Nanobody substitutions against a nuclear transport factor 2 family protein

The starting design is a 124-residue nanobody that meets its target, a nuclear transport factor 2 family protein from Sphingobacteriaceae, mainly through CDR3. All structures and outcomes here are computed predictions, and none comes from an assay.

Target: MDAAVTTYIDALNYGKIKGLSAVLDQDLKFTVSQGQTILNYNKTQMIESLKAQENIVQNCKTDYTMIESNPGQAIAKVTMKYDGFSKVNFVTLSNTSKGWKITNISSSYN

Starting nanobody: QVQLVESGGGLVQPGGSLRLSCAASGFTSSLKTMAWFRQAPGKEREGVSWLKTGSGSTTYVDSVKDRFTISRHNANNTVYLQMNMLKPEDTAIYYCAASELNPKYGIILDFFYWGQGTQVTVSS

Predicted complex (target, then binder):
Amino acid sequence: MDAAVTTYIDALNYGKIKGLSAVLDQDLKFTVSQGQTILNYNKTQMIESLKAQENIVQNCKTDYTMIESNPGQAIAKVTMKYDGFSKVNFVTLSNTSKGWKITNISSSYN
Amino acid sequence: QVQLVESGGGLVQPGGSLRLSCAASGFTSSLKTMAWFRQAPGKEREGVSWLKTGSGSTTYVDSVKDRFTISRHNANNTVYLQMNMLKPEDTAIYYCAASELNPKYGIILDFFYWGQGTQVTVSS
């Protein structure tokens, strides 16, 4: 499950999208909130957006912590720290018959 | 789905002008920000200018202020970048981008929709 989170972080931070689709569930829900606005994107939309930014390095420092972990489910808090603000991503993983998959990402500013 | 198509790039001499166009099609009523980015060979992609579709508010990176103008044609949801007094340093692939968010601090990651890019080359 750490490998799936690291693959996602590499895609965000370095635009390294190789292997990203394999760690995302087919029915992934990617939610972005800003103020009172909530936007939902699917797996295809997320991958196409990141492909358009392939190999672009973000100007931030990123870390993560596992805030929930059991044999079937995990939640990672991924924090991208920019100058003067942060983006926080809650990443839900499930242990499926095809391995650990990211099933939900909830992203917001902090 | 939103699709963005850039046009208007080309070769121009220093001091010259070009006008880039970005035609947005598909489900465009939700777009809150449209922007131009550029990427020179071997360099990071950088923001150039962006426009908030509601207010019409515009923002420019310092290196292009007073030379570039972003504008929008409301009827067909087209965004333009008028580039004047072009310098060799402006040579890059120019990308149109759009977001359904008001991206804070112009973070490139918050732009979900991208065009294929149009080459601008400024050389004597």

Numbering is sequential along each chain, not by an antibody scheme. CDR3 lies against target strands bearing Phe30, Val32, Tyr41, Tyr82 and Phe85 and reaches the helical residues Leu12, Ser49 and Gln53. Binder Asp110 forms a salt bridge with target Lys87, while framework Arg45 and Trp114 meet target Ala52. Every substitution is in the binder, and each step is compared with the parent, the best design so far.

The first step, Phe112Gly, removes a ring that packs against target Phe30, Tyr41 and Ser49. The predicted loss is large. The variant has no reliable docked position, suggesting that the ring anchors the loop, though glycine's flexibility may also hurt.

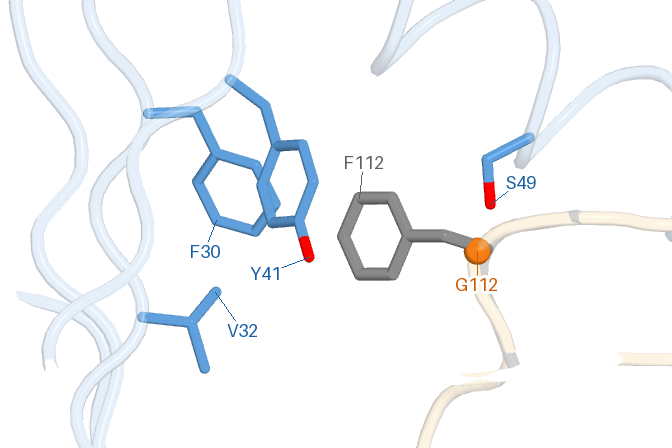
Phe112Gly is overlaid on the parent's pose near target Phe30, Tyr41 and Ser49, with the old side chain gray, the new residue orange and the target blue. Each close-up shows one of several predicted models, with close polar atoms joined by dashes; the text counts only contacts that most of the models share.

Ile108Ala shortens a side chain resting on target Gln53 and Ile56. Predicted affinity holds level. Alanine only grazes Gln53, which gains a hydrogen bond from the backbone of binder Leu109. The isoleucine's packing seems dispensable.

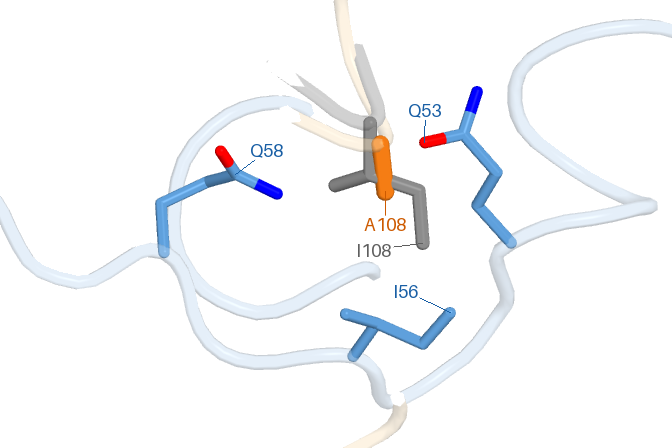
Ile108Ala is shown with target Gln53, Ile56 and Gln58.

Pro103Val replaces a proline that just brushes target Gln34 and Tyr109. The variant ranks better and becomes the parent. Valine makes no lasting target contact, so the contacts do not explain the gain; releasing proline's backbone constraint may help the loop settle.

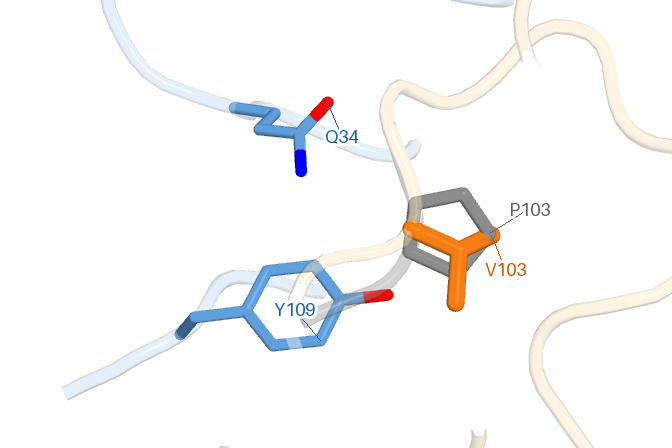
Pro103Val is shown with target Gln34 and Tyr109.

Leu109Trp enlarges a residue nestled among target Leu12, Gln58 and Met80. Predicted affinity falls sharply. Tryptophan keeps Leu12 and Gln58, adding Leu50 and a hydrogen bond to Leu12's backbone, but leaves Met80. Binder Phe111 also loses its backbone hydrogen bond to target Gln53. The indole is probably too large to sit where leucine does.

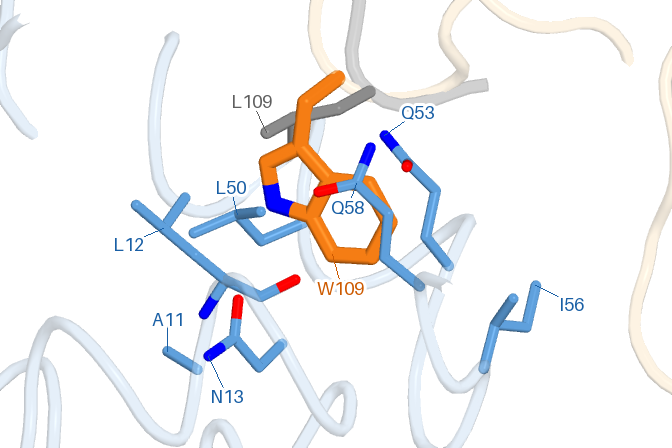
Leu109Trp is shown with target Leu12, Leu50, Gln53 and Gln58.

Ile108Met puts a flexible chain in place of the isoleucine on target Gln53 and Ile56. It ranks about the same. Methionine retains Ile56, and its backbone bonds to Gln53 as binder Phe111 lets go, apparently an even trade.

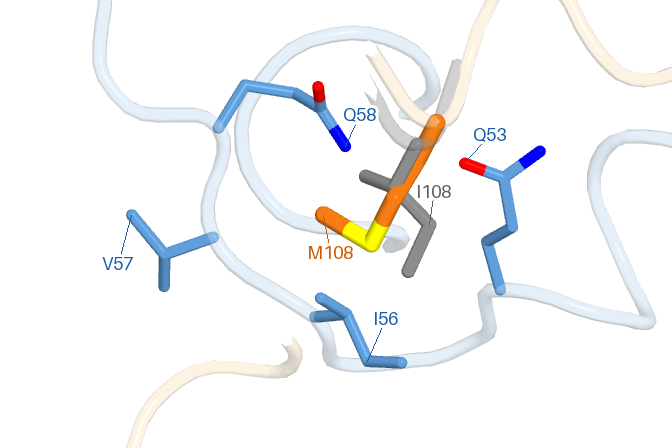
Ile108Met is shown with target Gln53, Ile56 and Gln58.

Next comes Leu101Ile/Tyr105Arg/Ile107Leu/Asp110Glu. On the target, the leucine touches Val32, Gln34 and Leu39, the tyrosine Phe85, the isoleucine Tyr82 and Phe85, and the aspartate Lys87 and Tyr109. This ranks far worse. Arg105 adds a salt bridge to target Asp83, and Leu107 and Glu110 keep their partners, but Ile101 leaves Val32 and Leu39. That lost hydrophobic packing is a plausible cause, though it is not isolated.

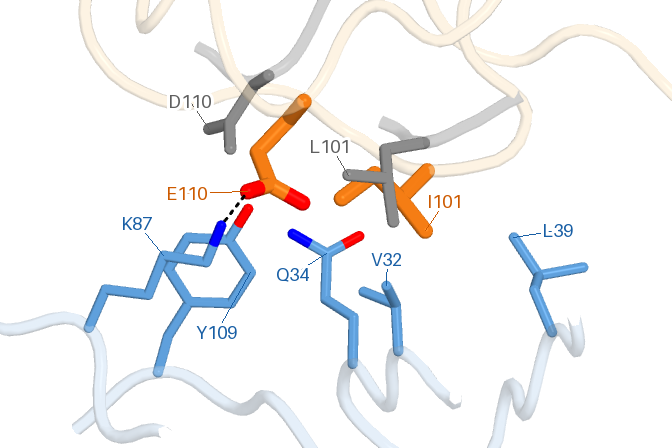
Leu101Ile and Asp110Glu are shown with target Val32, Gln34, Leu39, Lys87 and Tyr109.

Ile107Val trims the side chain against target Tyr82 and Phe85. Predicted affinity rises, and the substitution is carried forward. Valine keeps both rings, binder Lys104 takes over from Tyr105 on Phe85, and the backbone of binder Leu109 bonds to target Gln53 and Gln58. The smaller residue may let the loop seat more comfortably.

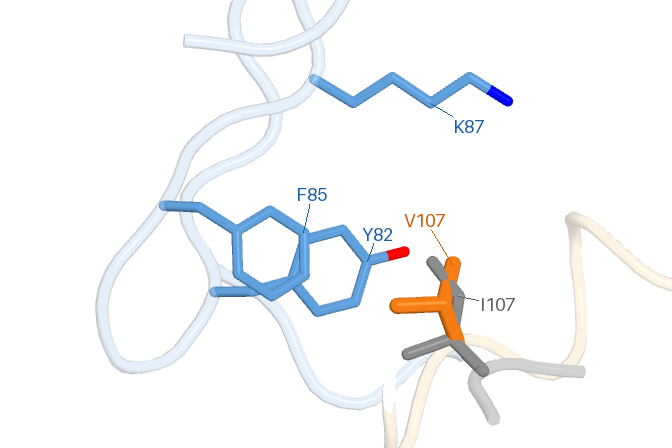
Ile107Val is shown with target Tyr82, Phe85 and Lys87.

Ser29Phe/Ser55Asp/Val107Ile/Ile108Ala changes two serines without steady target contacts, the valine on target Tyr82 and Phe85, and the isoleucine by target Gln53 and Ile56. The result is a large predicted loss. Phe29 and Asp55 stay clear of the target, Ile107 keeps both rings, and Ala108 scarcely reaches it. Hydrogen bonds from binder Lys32 to target Thr37 and binder Leu109 to target Gln58 disappear. Since Ala108 was tolerated earlier, indirect effects on CDR1 or CDR2 are possible.

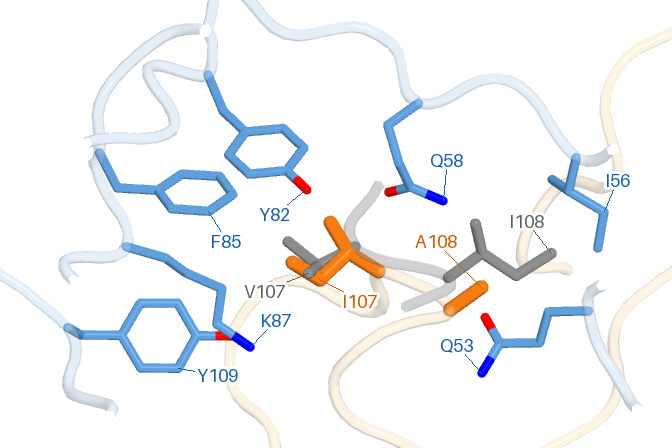
Val107Ile and Ile108Ala are shown with target Gln53, Ile56, Tyr82 and Phe85.

Lys104Ala/Asp110Glu/Phe112Asn/Tyr113Phe alters the lysine on target Phe85, the aspartate on target Lys87 and Tyr109, the phenylalanine by target Tyr41 and Ser49, and a tyrosine skimming Tyr41. Predicted affinity drops steeply. No dependable pose emerges, as with Gly112, making the missing ring the leading suspect.

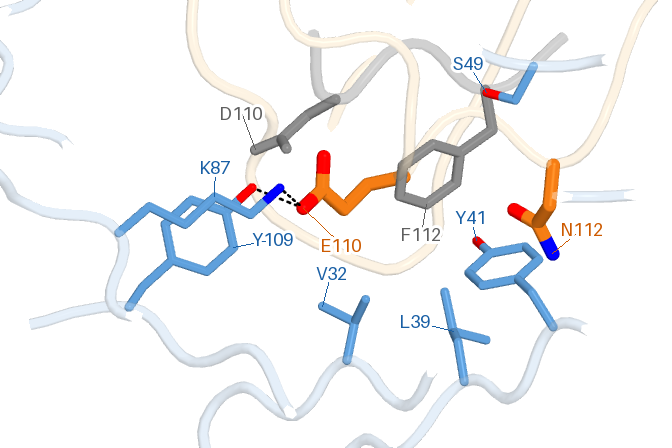
Asp110Glu and Phe112Asn are shown with target Tyr41, Ser49, Lys87 and Tyr109.

Ile108Met returns on the Val107 parent, where isoleucine touches target Ile56 and bonds through its backbone to Gln53. The ranking is essentially unchanged. Methionine keeps both and adds packing on Gln53, while binder Leu109 loses its bond there. Gln53 seems able to exchange partners cheaply.

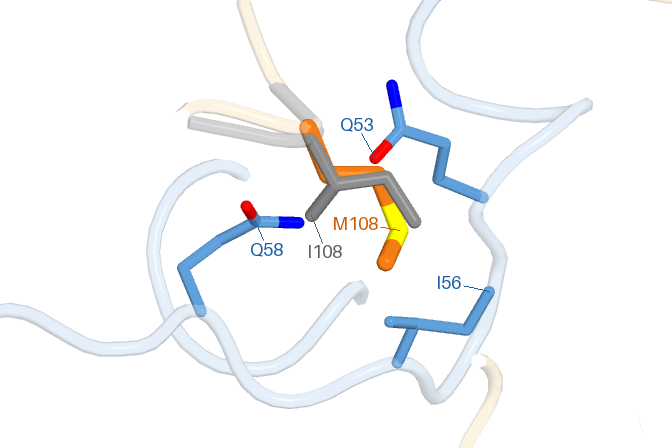
Ile108Met is shown with target Gln53, Ile56 and Gln58.

Leu101Asn puts an amide where leucine covers target Val32, Gln34 and Leu39. The variant ranks much worse. Asparagine still meets Gln34 and Leu39 but loses Val32, as Ile101 did, and binder Arg45 and Ile108 lose hydrogen bonds. This largely nonpolar patch probably needs leucine's shape and hydrophobicity.

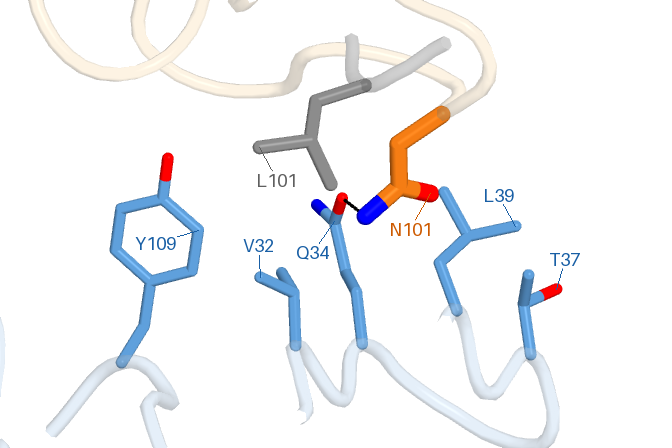
Leu101Asn is shown with target Val32, Gln34 and Leu39.

Leu101Phe/Asn102Ser/Ile108Tyr/Phe112Leu changes that same leucine, an asparagine whose backbone bonds to target Gln34, and the residues by target Ile56 and Tyr41. A heavy predicted loss follows. The complex cannot be placed with confidence. Blame is uncertain, but positions 101 and 112 have each proved sensitive alone.

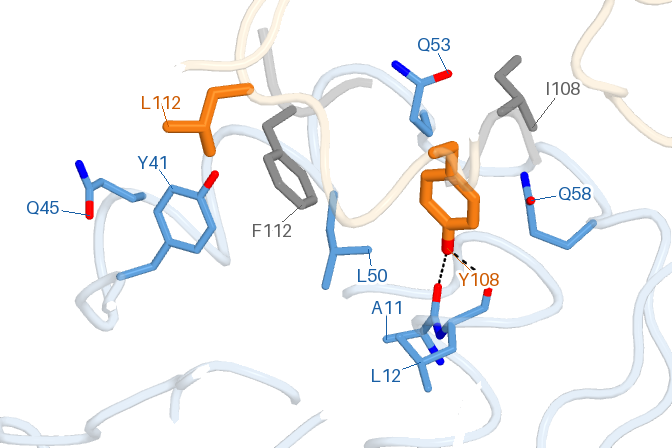
Ile108Tyr and Phe112Leu are shown with target Leu12, Tyr41, Leu50 and Gln53.

Glu100Asp/Lys104Arg/Val107Ile/Ile108Ser replaces the glutamate on target Leu39 and Tyr41, the lysine and valine on target Phe85, and the isoleucine on target Ile56. There is no clear predicted gain or loss. Asp100 retains the Tyr41 hydrogen bond, Arg104 leaves the target, Ile107 keeps its packing, and Ser108 bonds to target Gln53 and Gln58 in place of binder Leu109. Effects may cancel, but position 108 appears to accept a polar residue. The hydrogen bonds lost with Ser29Phe/Ser55Asp/Val107Ile/Ile108Ala are lost here too, so they hardly explain that earlier fall.

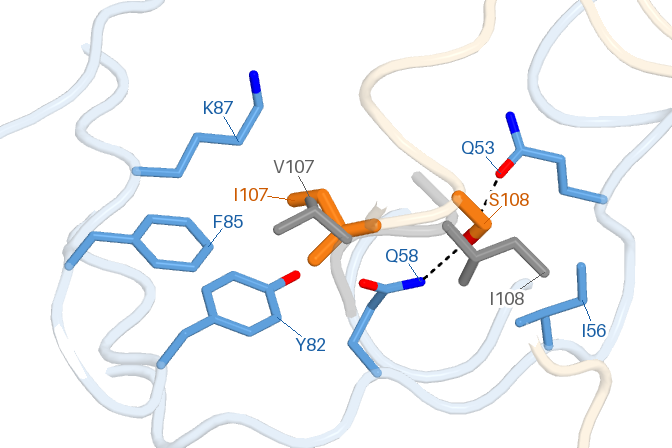
Val107Ile and Ile108Ser are shown with target Gln53, Gln58, Tyr82 and Phe85.

Lys104Arg/Tyr105Ile/Ile108Met/Phe112Tyr changes the lysine on target Phe85, a tyrosine now off the target, and the residues by target Ile56 and Tyr41. This yields a predicted gain, and all four substitutions enter the parent. Arg104 stays on Phe85, Ile105 has no steady contact, Met108 packs on target Gln53 and Ile56, and Tyr112 spans target Phe30, Tyr41 and Ser49. Fuller aromatic packing may contribute, but only Met108 has been tested alone, with no effect.

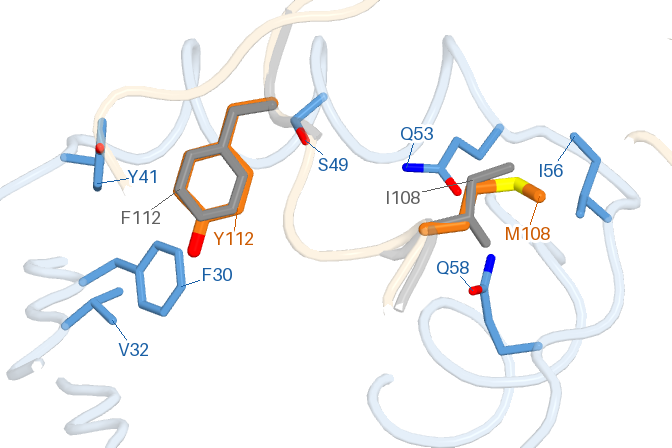
Phe112Tyr and Ile108Met are shown with target Phe30, Tyr41, Ser49, Gln53 and Ile56.

Arg104Lys/Ile105Leu/Val107Ile/Tyr112Phe swaps close relatives for the arginine and valine on target Phe85, the noncontacting isoleucine, and the tyrosine on target Phe30, Tyr41 and Ser49. Predicted affinity falls. The contacts are unchanged and offer no explanation, although undoing the helpful Val107 may play a part.

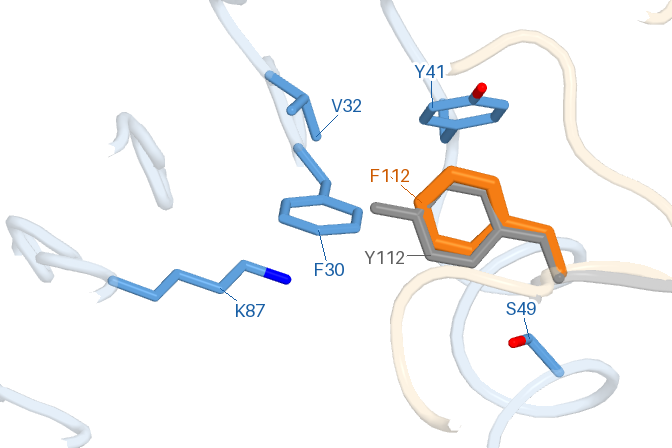
Tyr112Phe is shown with target Phe30, Tyr41 and Ser49.

Asn102Tyr replaces the residue whose backbone bonds to target Gln34. It ranks level with the parent, which is retained. The bond persists, presumably because it does not depend on the side chain.

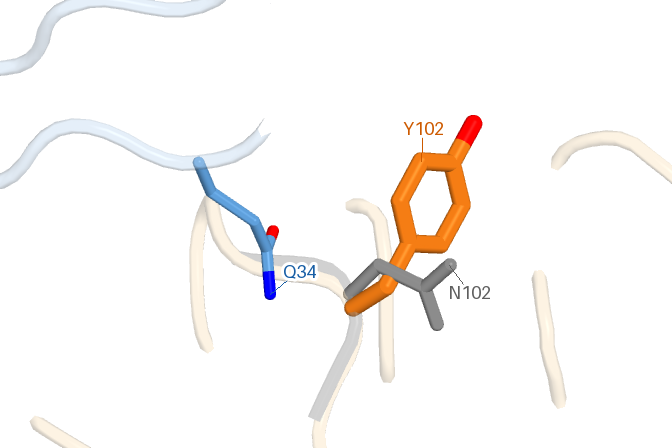
Asn102Tyr is shown with target Gln34.

The best design carries Pro103Val/Lys104Arg/Tyr105Ile/Ile107Val/Ile108Met/Phe112Tyr. It ranks far better than the start, with a confidently predicted interface.

Final nanobody: QVQLVESGGGLVQPGGSLRLSCAASGFTSSLKTMAWFRQAPGKEREGVSWLKTGSGSTTYVDSVKDRFTISRHNANNTVYLQMNMLKPEDTAIYYCAASELNVRIGVMLDFYYWGQGTQVTVSS

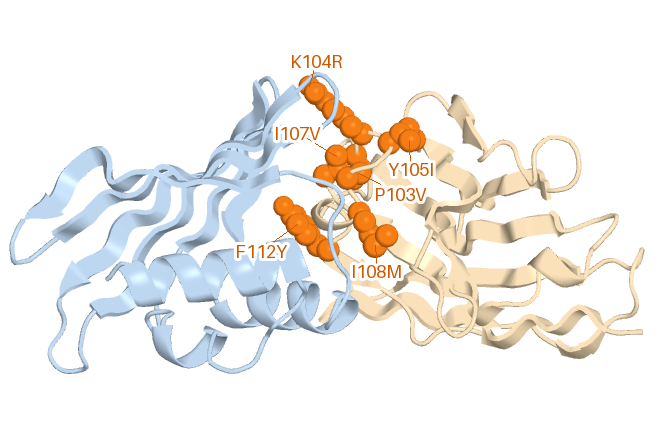
The final complex has the target in pale blue, the binder in pale orange and the side chains that differ from the start as orange spheres.

The predictions favor a binder with three well-fitted hydrophobic anchors: leucine at 101 on target Val32 and Leu39, leucine at 109 between target Leu12 and Met80, and tyrosine or phenylalanine at 112 against target Phe30 and Tyr41. They also favor valine at 107 beside target Tyr82 and Phe85, and valine over proline at 103. An acid at 100 bonding to target Tyr41 and Asp110 pairing with target Lys87 are sensible to keep, though neither is tested alone. Positions 102 and 108 bond through their backbones and tolerate varied side chains. The modelled results argue against removing the ring at 112, making 101 polar or putting tryptophan at 109, and against assuming that an added hydrogen bond or salt bridge will make up for a poorer fit.